Engineer: A phenylalanine sits in a loop among arginines on our target, a putative iron-sulfur cluster-binding subunit of Geobacter periplasmic nitrate reductase.

The target sequence is MAGRWFLFRFLSGYWSAARNIGAATPVCRPPRFKETASGSCGDCTACRDACPSAIIVRDFARKGPHLDFFQGRCTFCYLCAGACPKGILTLPNEGERMVIGRARLIRDRCLVREGCSVCIERCPEGALTLIFGRTIRVSKRKCTGCGGCRHVCPAKPNAMSIEPLNG

The starting minibinder is QKEAILRIIDEDGKEKYLNFIYEDGKLTLKGAVTPKNEEEREEAIKDFIRSVIRVDDGTDGDVDEDEVDELYEEFLIMLSQ

Modelled complex:
């Protein structure tokens, strides 16, 4: 057998092109956020104050809360929903699977070809797979958008983007 | 369950693609393809990629063909190195 051969383990990667950046850019929301009521949040910070991962951000340029995964990920604890006084964040129905975003790999920033596998090891849903020793596939079926992969990514700038749904 | 592909080039320069399933410490041959032309080679590789996607997603359903095309380009880059 004189050929070149390839072994690859069951791993995946995900990628997408950048689109519109600017006005009306959607943001990641806490789970079960009622987008149509975003203007009713006003200056309330109850959800931000309740989040144990400290990932909920309130700023005046946006109506309602958004997520920043610098300090952590969403653990789907729903403490933010329990703290919301206006019913804009609600508790999930029994057995409801929540998806709050989609991870996307920015391939030219990723250190996977230098041996990095941190996001793969830390994904709680097993949604990230190394493909061909070259890229990381994100399973759209398994990813919840929790932000864990972005939180742990060592690349500078960060190689993981968490995209809002329908954005 | 994991999948693997082995590319063999024999002494005549002909390519053969062997697909394996790795499960519980056992490597089982799933199938083999000897493509006759570039079109068959591309499709054999893409069929492997579809299998990888299905296993990774845990489904037997349809795959996103745009994703198949994207992973095929990554496969070609790997081969060129």
């Amino acid at each position: 057998m004189a050929g070149r051969w390839f072994l690859f383990r069951f791993l995946s990667g995900y990628w997408s092109a950048a689109r519109n950046i600017g006005a009306a850019t959607p943001v990641c929301r806490p789970p079960r956020f009622k987008e149509t009521a975003s203007g009713s949040c006003g200056d309330c910070t109850a959800c931000r104050d309740a989040c144990p991962s400290a990932i909920i951000v309130r700023d005046f340029a946006r109506k309602g809360p958004h997520l920043d995964f610098f300090q952590g990920r969403c653990t789907f604890c729903y403490l933010c929903a329990g703290a919301c006084p206006k019913g804009i964040l609600t508790l999930p129905n029994e057995g409801e699977r929540m998806v709050i975003g989609r991870a996307r790999l920015i391939r030219d920033r990723c250190l996977v070809r230098e041996g990095c596998s941190v996001c793969i090891e830390r994904c709680p849903e097993g949604a990230l797979t190394l493909i061909f020793g070259r890229t990381i596939r994100v399973s759209k079926r398994k990813c919840t958008g929790c932000g864990g992969c972005r939180h742990v990514c060592p690349a500078k700038p960060n190689a993981m983007s968490i995209e809002p749904l329908n954005g | 369950q994991k999948e693997a592909i082995l590319r063999i080039i024999d002494e005549d320069g002909k390519e053969k693609y062997l697909n394996f399933i790795y499960e519980d410490g056992k490597l089982t041959l799933k199938g083999a393809v000897t493509p006759k032309n570039e079109e068959e080679r591309e499709e054999a590789i893409k069929d492997f990629i579809r299998s990888v996607i299905r296993v990774d997603d845990g489904t037997d359903g349809d795959v996103d063909e745009d994703e198949v095309d994207e992973l095929y380009e990554e496969f070609l880059i790997m081969l060129s190195q």

How should I read the results?

Analyst: Structures and outcomes alike are a model's informed guesses, computed rather than measured. Each mutant is made from, and compared with, the best design so far, our baseline.

Engineer: In R7A+F75M, the binder's Arg7 starts against target Phe6, and its Phe75 against target Phe132. Is the pair deleterious to binding?

Analyst: No, it is predicted to be neutral, so the baseline stays. The binder shifts and Ala7 loses contact, while Met75 still meets Phe132. Another sizeable hydrophobic side chain seems acceptable there.

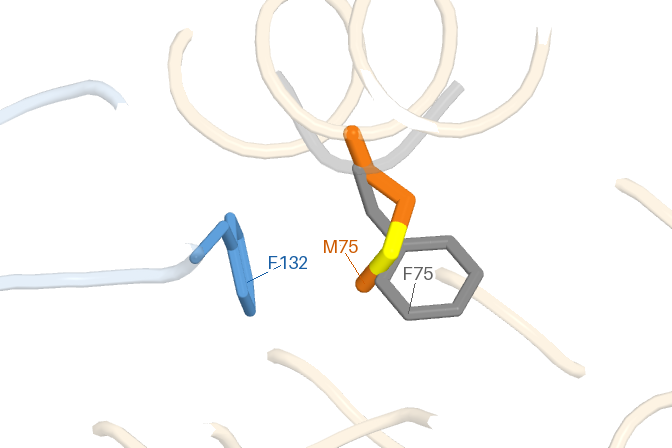
F75M beside target Phe132, with the old side chain gray, the new one orange and target residues blue. Dashes in these pictures mark polar contacts in a single prediction; only those that persist from model to model count as bonds in the text.

Engineer: Binder Ile49 touches target Phe132, while Asp56 pairs with target Arg137 and hydrogen-bonds to Thr129 and Lys142. Would I49F+D56Y outcompete the baseline?

Analyst: Plausibly not; they look evenly matched in the model, and neither mutation is kept. Phe49 stays on Phe132. Tyr56 gives up the salt bridge but rests on target Thr129 and Ile131, and new contacts with target Lys140 may compensate.

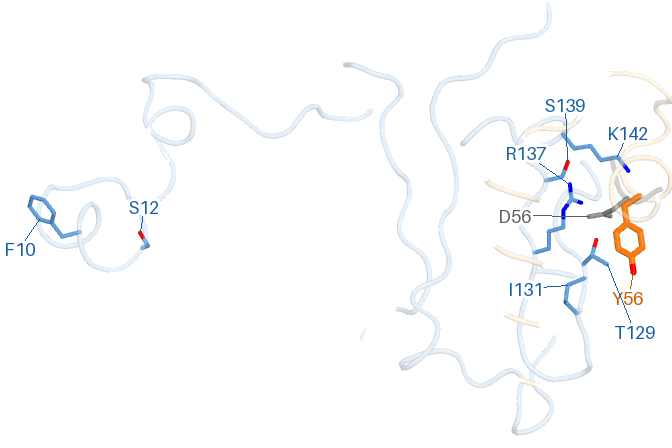
D56Y near target Thr129, Ile131, Arg137 and Lys142.

Engineer: Binder Arg7 leans on target Phe6, and Glu70 has no stable partner. Is R7Q+E70F likely to strengthen binding?

Analyst: Yes, the predicted gain is large, and this becomes the baseline. Gln7 leaves Phe6, while Phe70 lies against target Arg107 and Thr135. The binder resettles, with Val55 and Asp56 making backbone hydrogen bonds to target Arg141 and Ser139. Aromatic rings pack well on arginine, so Phe70 is the likelier cause, though it isn't isolated.

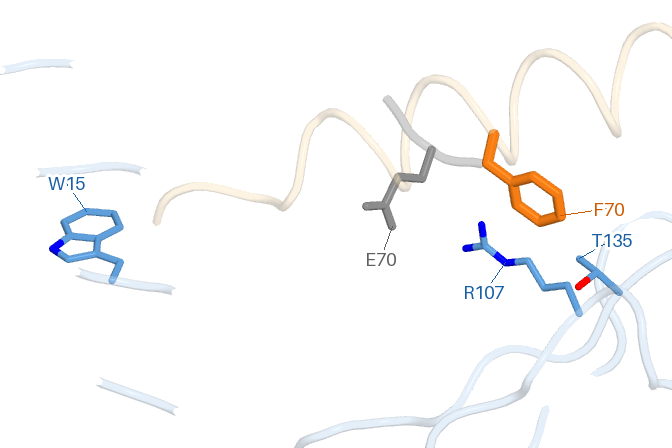
E70F with target Trp15, Arg107 and Thr135.

Engineer: F70Y+E74D alters that ring on Arg107 and Thr135, plus binder Glu74, which forms a salt bridge with target Arg134. Does it retain less affinity?

Analyst: Yes, far less is predicted, and no reliable binding arrangement emerges. The added hydroxyl may not fit, or the shorter aspartate may not reach Arg134; the two can't be separated.

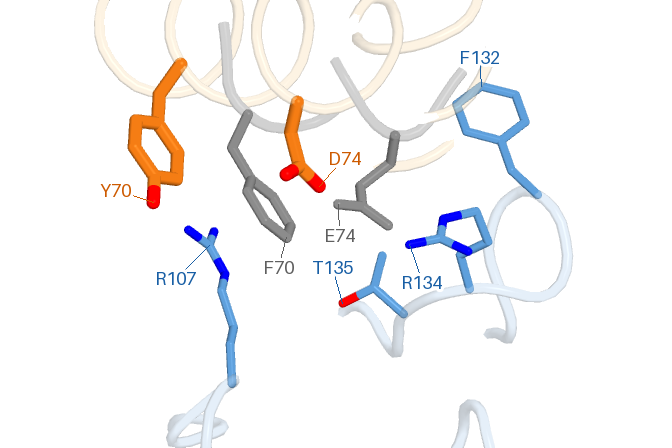
F70Y+E74D laid onto the baseline's pose, near target Arg107, Phe132, Arg134 and Thr135.

Engineer: Binder Lys26 has no lasting contact, while Asp56 engages target Arg137 and Ser139. In the model, does K26L+D56W tighten or loosen the complex?

Analyst: It loosens the modelled complex greatly. Leu26 stays clear. Trp56 lies on target Ile131 and Arg137, but the salt bridge goes, as do hydrogen bonds to target Lys140 and Arg141. Tyrosine was tolerated earlier, so the charge may matter more in this newer pose.

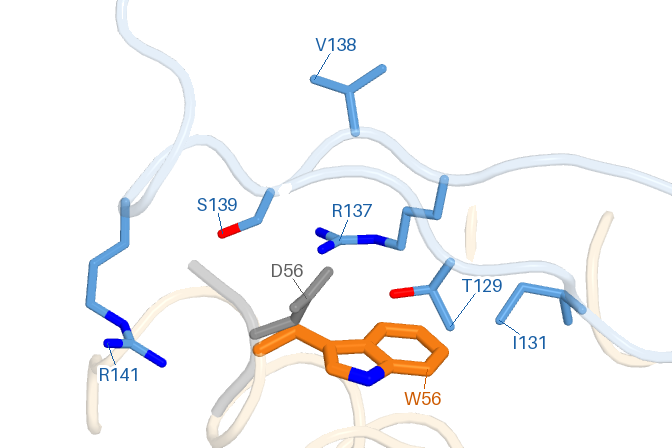
D56W among target Ile131, Arg137, Ser139 and Arg141.

Engineer: Binder Leu27, in a strand, has no steady partner, and Gly58, in a loop, grazes target Arg141. Is L27F+G58Q deleterious?

Analyst: Yes, strongly so in the prediction. Phe27 reaches target Thr129 and Ile131, and Gln58 meets Lys142, but the binder moves and Val55 loses its bond to Arg141. Perhaps the added bulk displaces it, or the loop needs glycine's flexibility.

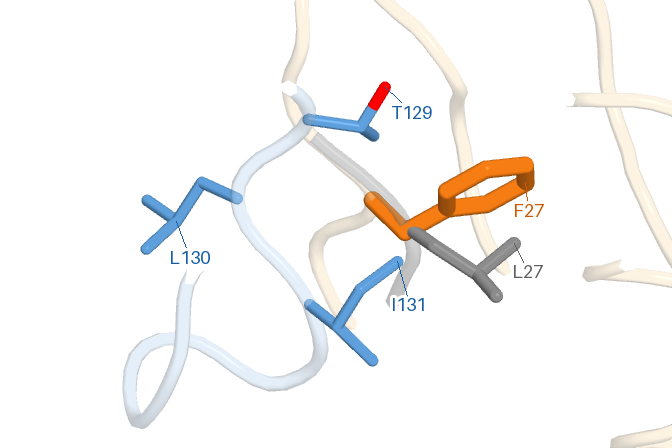
L27F beside target Thr129, Leu130 and Ile131.

Engineer: F70E+S80Q replaces the binder's ring on Arg107 and Thr135, along with Ser80, which has no regular contact. Would it outcompete the baseline?

Analyst: No, it is expected to lose by a wide margin. The binder sits differently, with Glu70 forming a salt bridge to Arg107 and Gln80 unengaged. Charge pairing apparently can't replace the ring's packing.

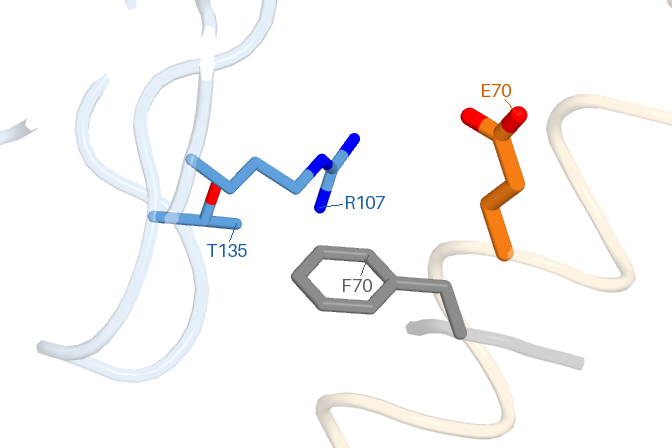
F70E with target Arg107 and Thr135.

Engineer: Neither Phe20, in a binder strand, nor Val52, in its first helix, holds on to the target. Is F20Y+V52F likely to strengthen binding?

Analyst: Yes, a gain is predicted, and this is the new baseline. The pose adjusts, and Phe52 covers target Ile131 and Arg137, plausibly filling space that valine can't reach. Tyr20 makes no steady contact, though it could help indirectly.

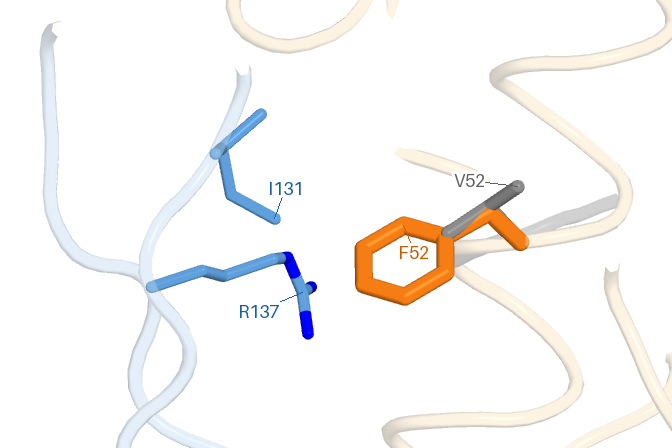
V52F beside target Ile131 and Arg137.

Engineer: Binder Asp10 has no stable partner, and Met78 rests on target Phe132. Does D10K+M78A retain less affinity?

Analyst: Yes, the model expects less. Lys10 is unengaged, and Ala78 only brushes Phe132 and target Arg134. Lost hydrophobic cover could explain it, but so could the charge reversal.

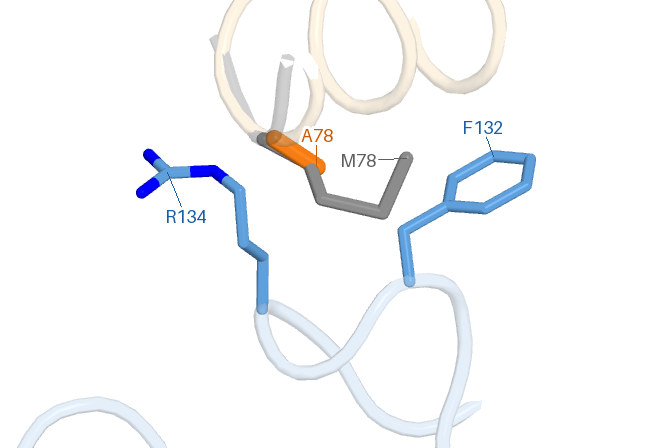
M78A near target Phe132 and Arg134.

Engineer: D10K+G31K changes binder Asp10 and the loop residue Gly31, both without lasting target contacts. Does the modelled complex tighten or loosen?

Analyst: It loosens in the model. Neither lysine engages the target, so contacts don't explain it. Extra positive charge may be unwelcome near this basic site. Since D10K appears in both mutants, we can't pin the previous loss on M78A.

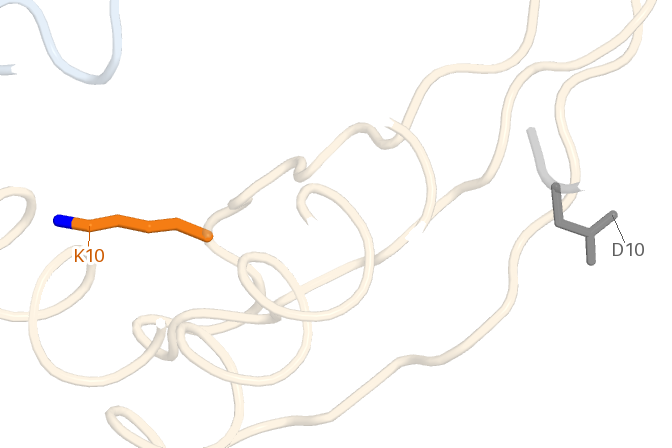
D10K with the old binder laid onto the new pose, and no target residue close enough to draw.

Engineer: Binder Asp56 holds target Arg137 and Ser139, and Met78 touches Phe132. Is D56V+M78F deleterious?

Analyst: Yes, severely by prediction, and the model can't place the binder with confidence. Valine cannot form the salt bridge, and a rigid ring may fit worse than flexible methionine. Either could be responsible.

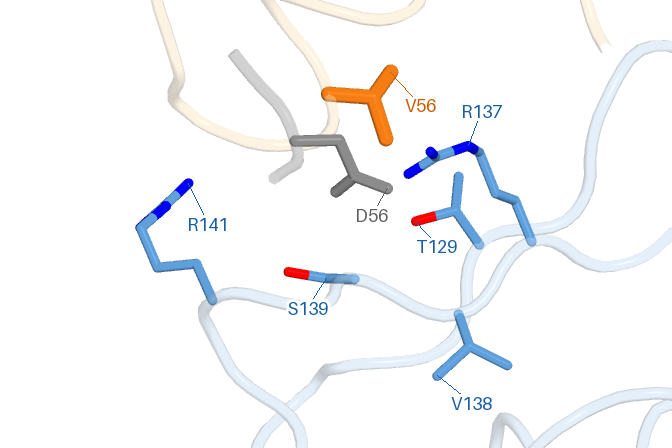
D56V laid onto the baseline's pose, near target Thr129, Arg137, Ser139 and Arg141.

Engineer: Binder Tyr20 has no steady partner, while Phe70 spans target Arg107 and Thr135. Would Y20F+F70L outcompete the baseline?

Analyst: No, it would plausibly lose, according to the model. Leu70 keeps only Arg107. The binder shifts, bringing Phe20 onto Phe132 and other residues onto target Thr129 and Leu130, while Phe52 leaves Arg137. Leucine may be too small a substitute for the flat ring.

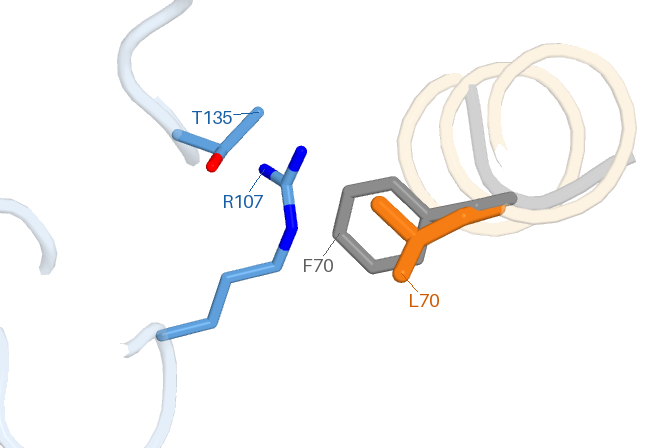
F70L with target Arg107 and Thr135.

Engineer: Binder Leu71 skims target Ile131, Phe132 and Thr135, and Phe75 sits on Phe132. Is L71I+F75N likely to strengthen binding?

Analyst: No, the prediction is much weaker binding. Ile71 settles against Ile131 and Phe132, and Asn75 still meets Phe132, so contacts alone don't explain it. A polar amide probably suits that ring poorly, and both residues favor a helix less.

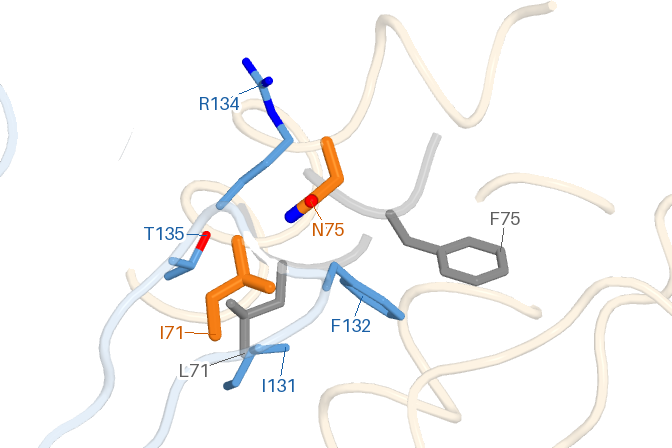
L71I+F75N near target Ile131, Phe132, Arg134 and Thr135.

Engineer: D56H+F75V changes the binder's aspartate on Arg137 and Ser139, and its ring on Phe132. Does it retain less affinity?

Analyst: Yes, much less is expected. In a shifted pose, His56 hydrogen-bonds to target Gly126, Arg137 and Lys142, but the salt bridge is gone and binder Asp57 releases Lys140. Val75 still touches Phe132. The new bonds apparently don't make up for the lost charge, the smaller side chain, or both.

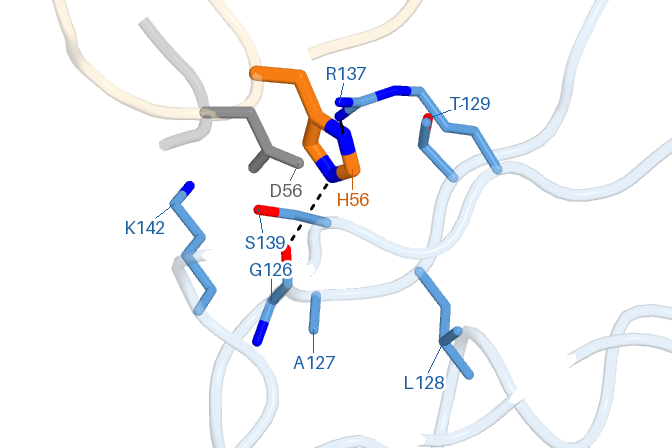
D56H with the old binder laid onto the new pose, near target Gly126, Arg137, Ser139 and Lys142.

Engineer: Binder Phe75 lies on Phe132, and the terminal Gln81 grazes target Arg134. Does F75G+Q81E tighten or loosen the modelled complex?

Analyst: The computed complex loosens. The binder moves and Glu81 gains a salt bridge with Arg134, but Gly75 hardly reaches Phe132. Lost packing and a floppier helix probably outweigh the charge pair.

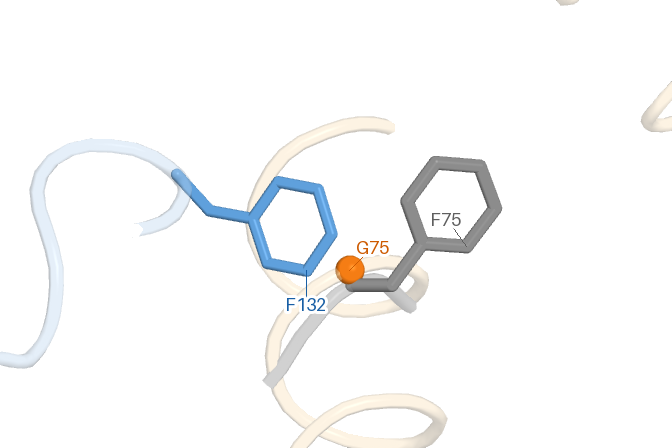
F75G beside target Phe132.

Engineer: Binder Gly31 has no regular contact, and Phe52 covers target Ile131 and Arg137. Is G31N+F52V deleterious?

Analyst: Yes, it is predicted to weaken binding. Neither Asn31 nor Val52 engages the target. That supports a role for the ring at 52, although both mutants replacing Gly31 lose, so the glycine may matter too.

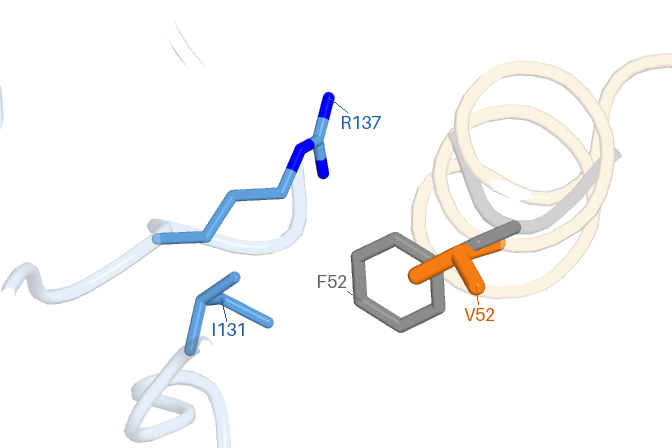
F52V near target Ile131 and Arg137.

Engineer: Which design comes out best overall?

Analyst: The one carrying R7Q+F20Y+V52F+E70F, predicted to bind far better than the start, with a confidently modelled interface.

Its sequence is QKEAILQIIDEDGKEKYLNYIYEDGKLTLKGAVTPKNEEEREEAIKDFIRSFIRVDDGTDGDVDEDEVDFLYEEFLIMLSQ

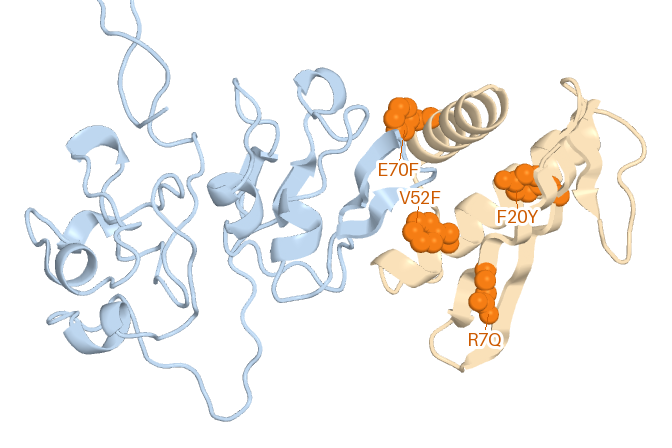
The final complex, with the target pale blue, the binder pale orange and side chains that differ from the start as orange spheres.

Engineer: So what does this target want from a binder?

Analyst: The predictions favor aromatic packing combined with acidic partners for its arginines. On the binder's first helix, Phe52 covers target Ile131 and Arg137, and Ile53 also leans on Arg137. Binder Asp56, Asp57 and Glu67 form salt bridges with that arginine, while Val55, Asp56 and Asp57 hydrogen-bond along target Ser139 to Arg141.

On the second helix, they favor phenylalanine at 70 against target Arg107 and Thr135, and glutamate at 74 for target Arg113 and Arg134, with Ile77 alongside. Target Phe132 appears to want sizeable hydrophobic neighbors, such as phenylalanine or methionine at binder position 75 and methionine at 78.

They disfavor replacing Asp56 once Phe70 is present, swapping out either added ring, putting small or polar residues against Phe132, and adding lysines. Because the mutations come in pairs, each preference is an inference, and extra contacts alone don't guarantee a predicted gain.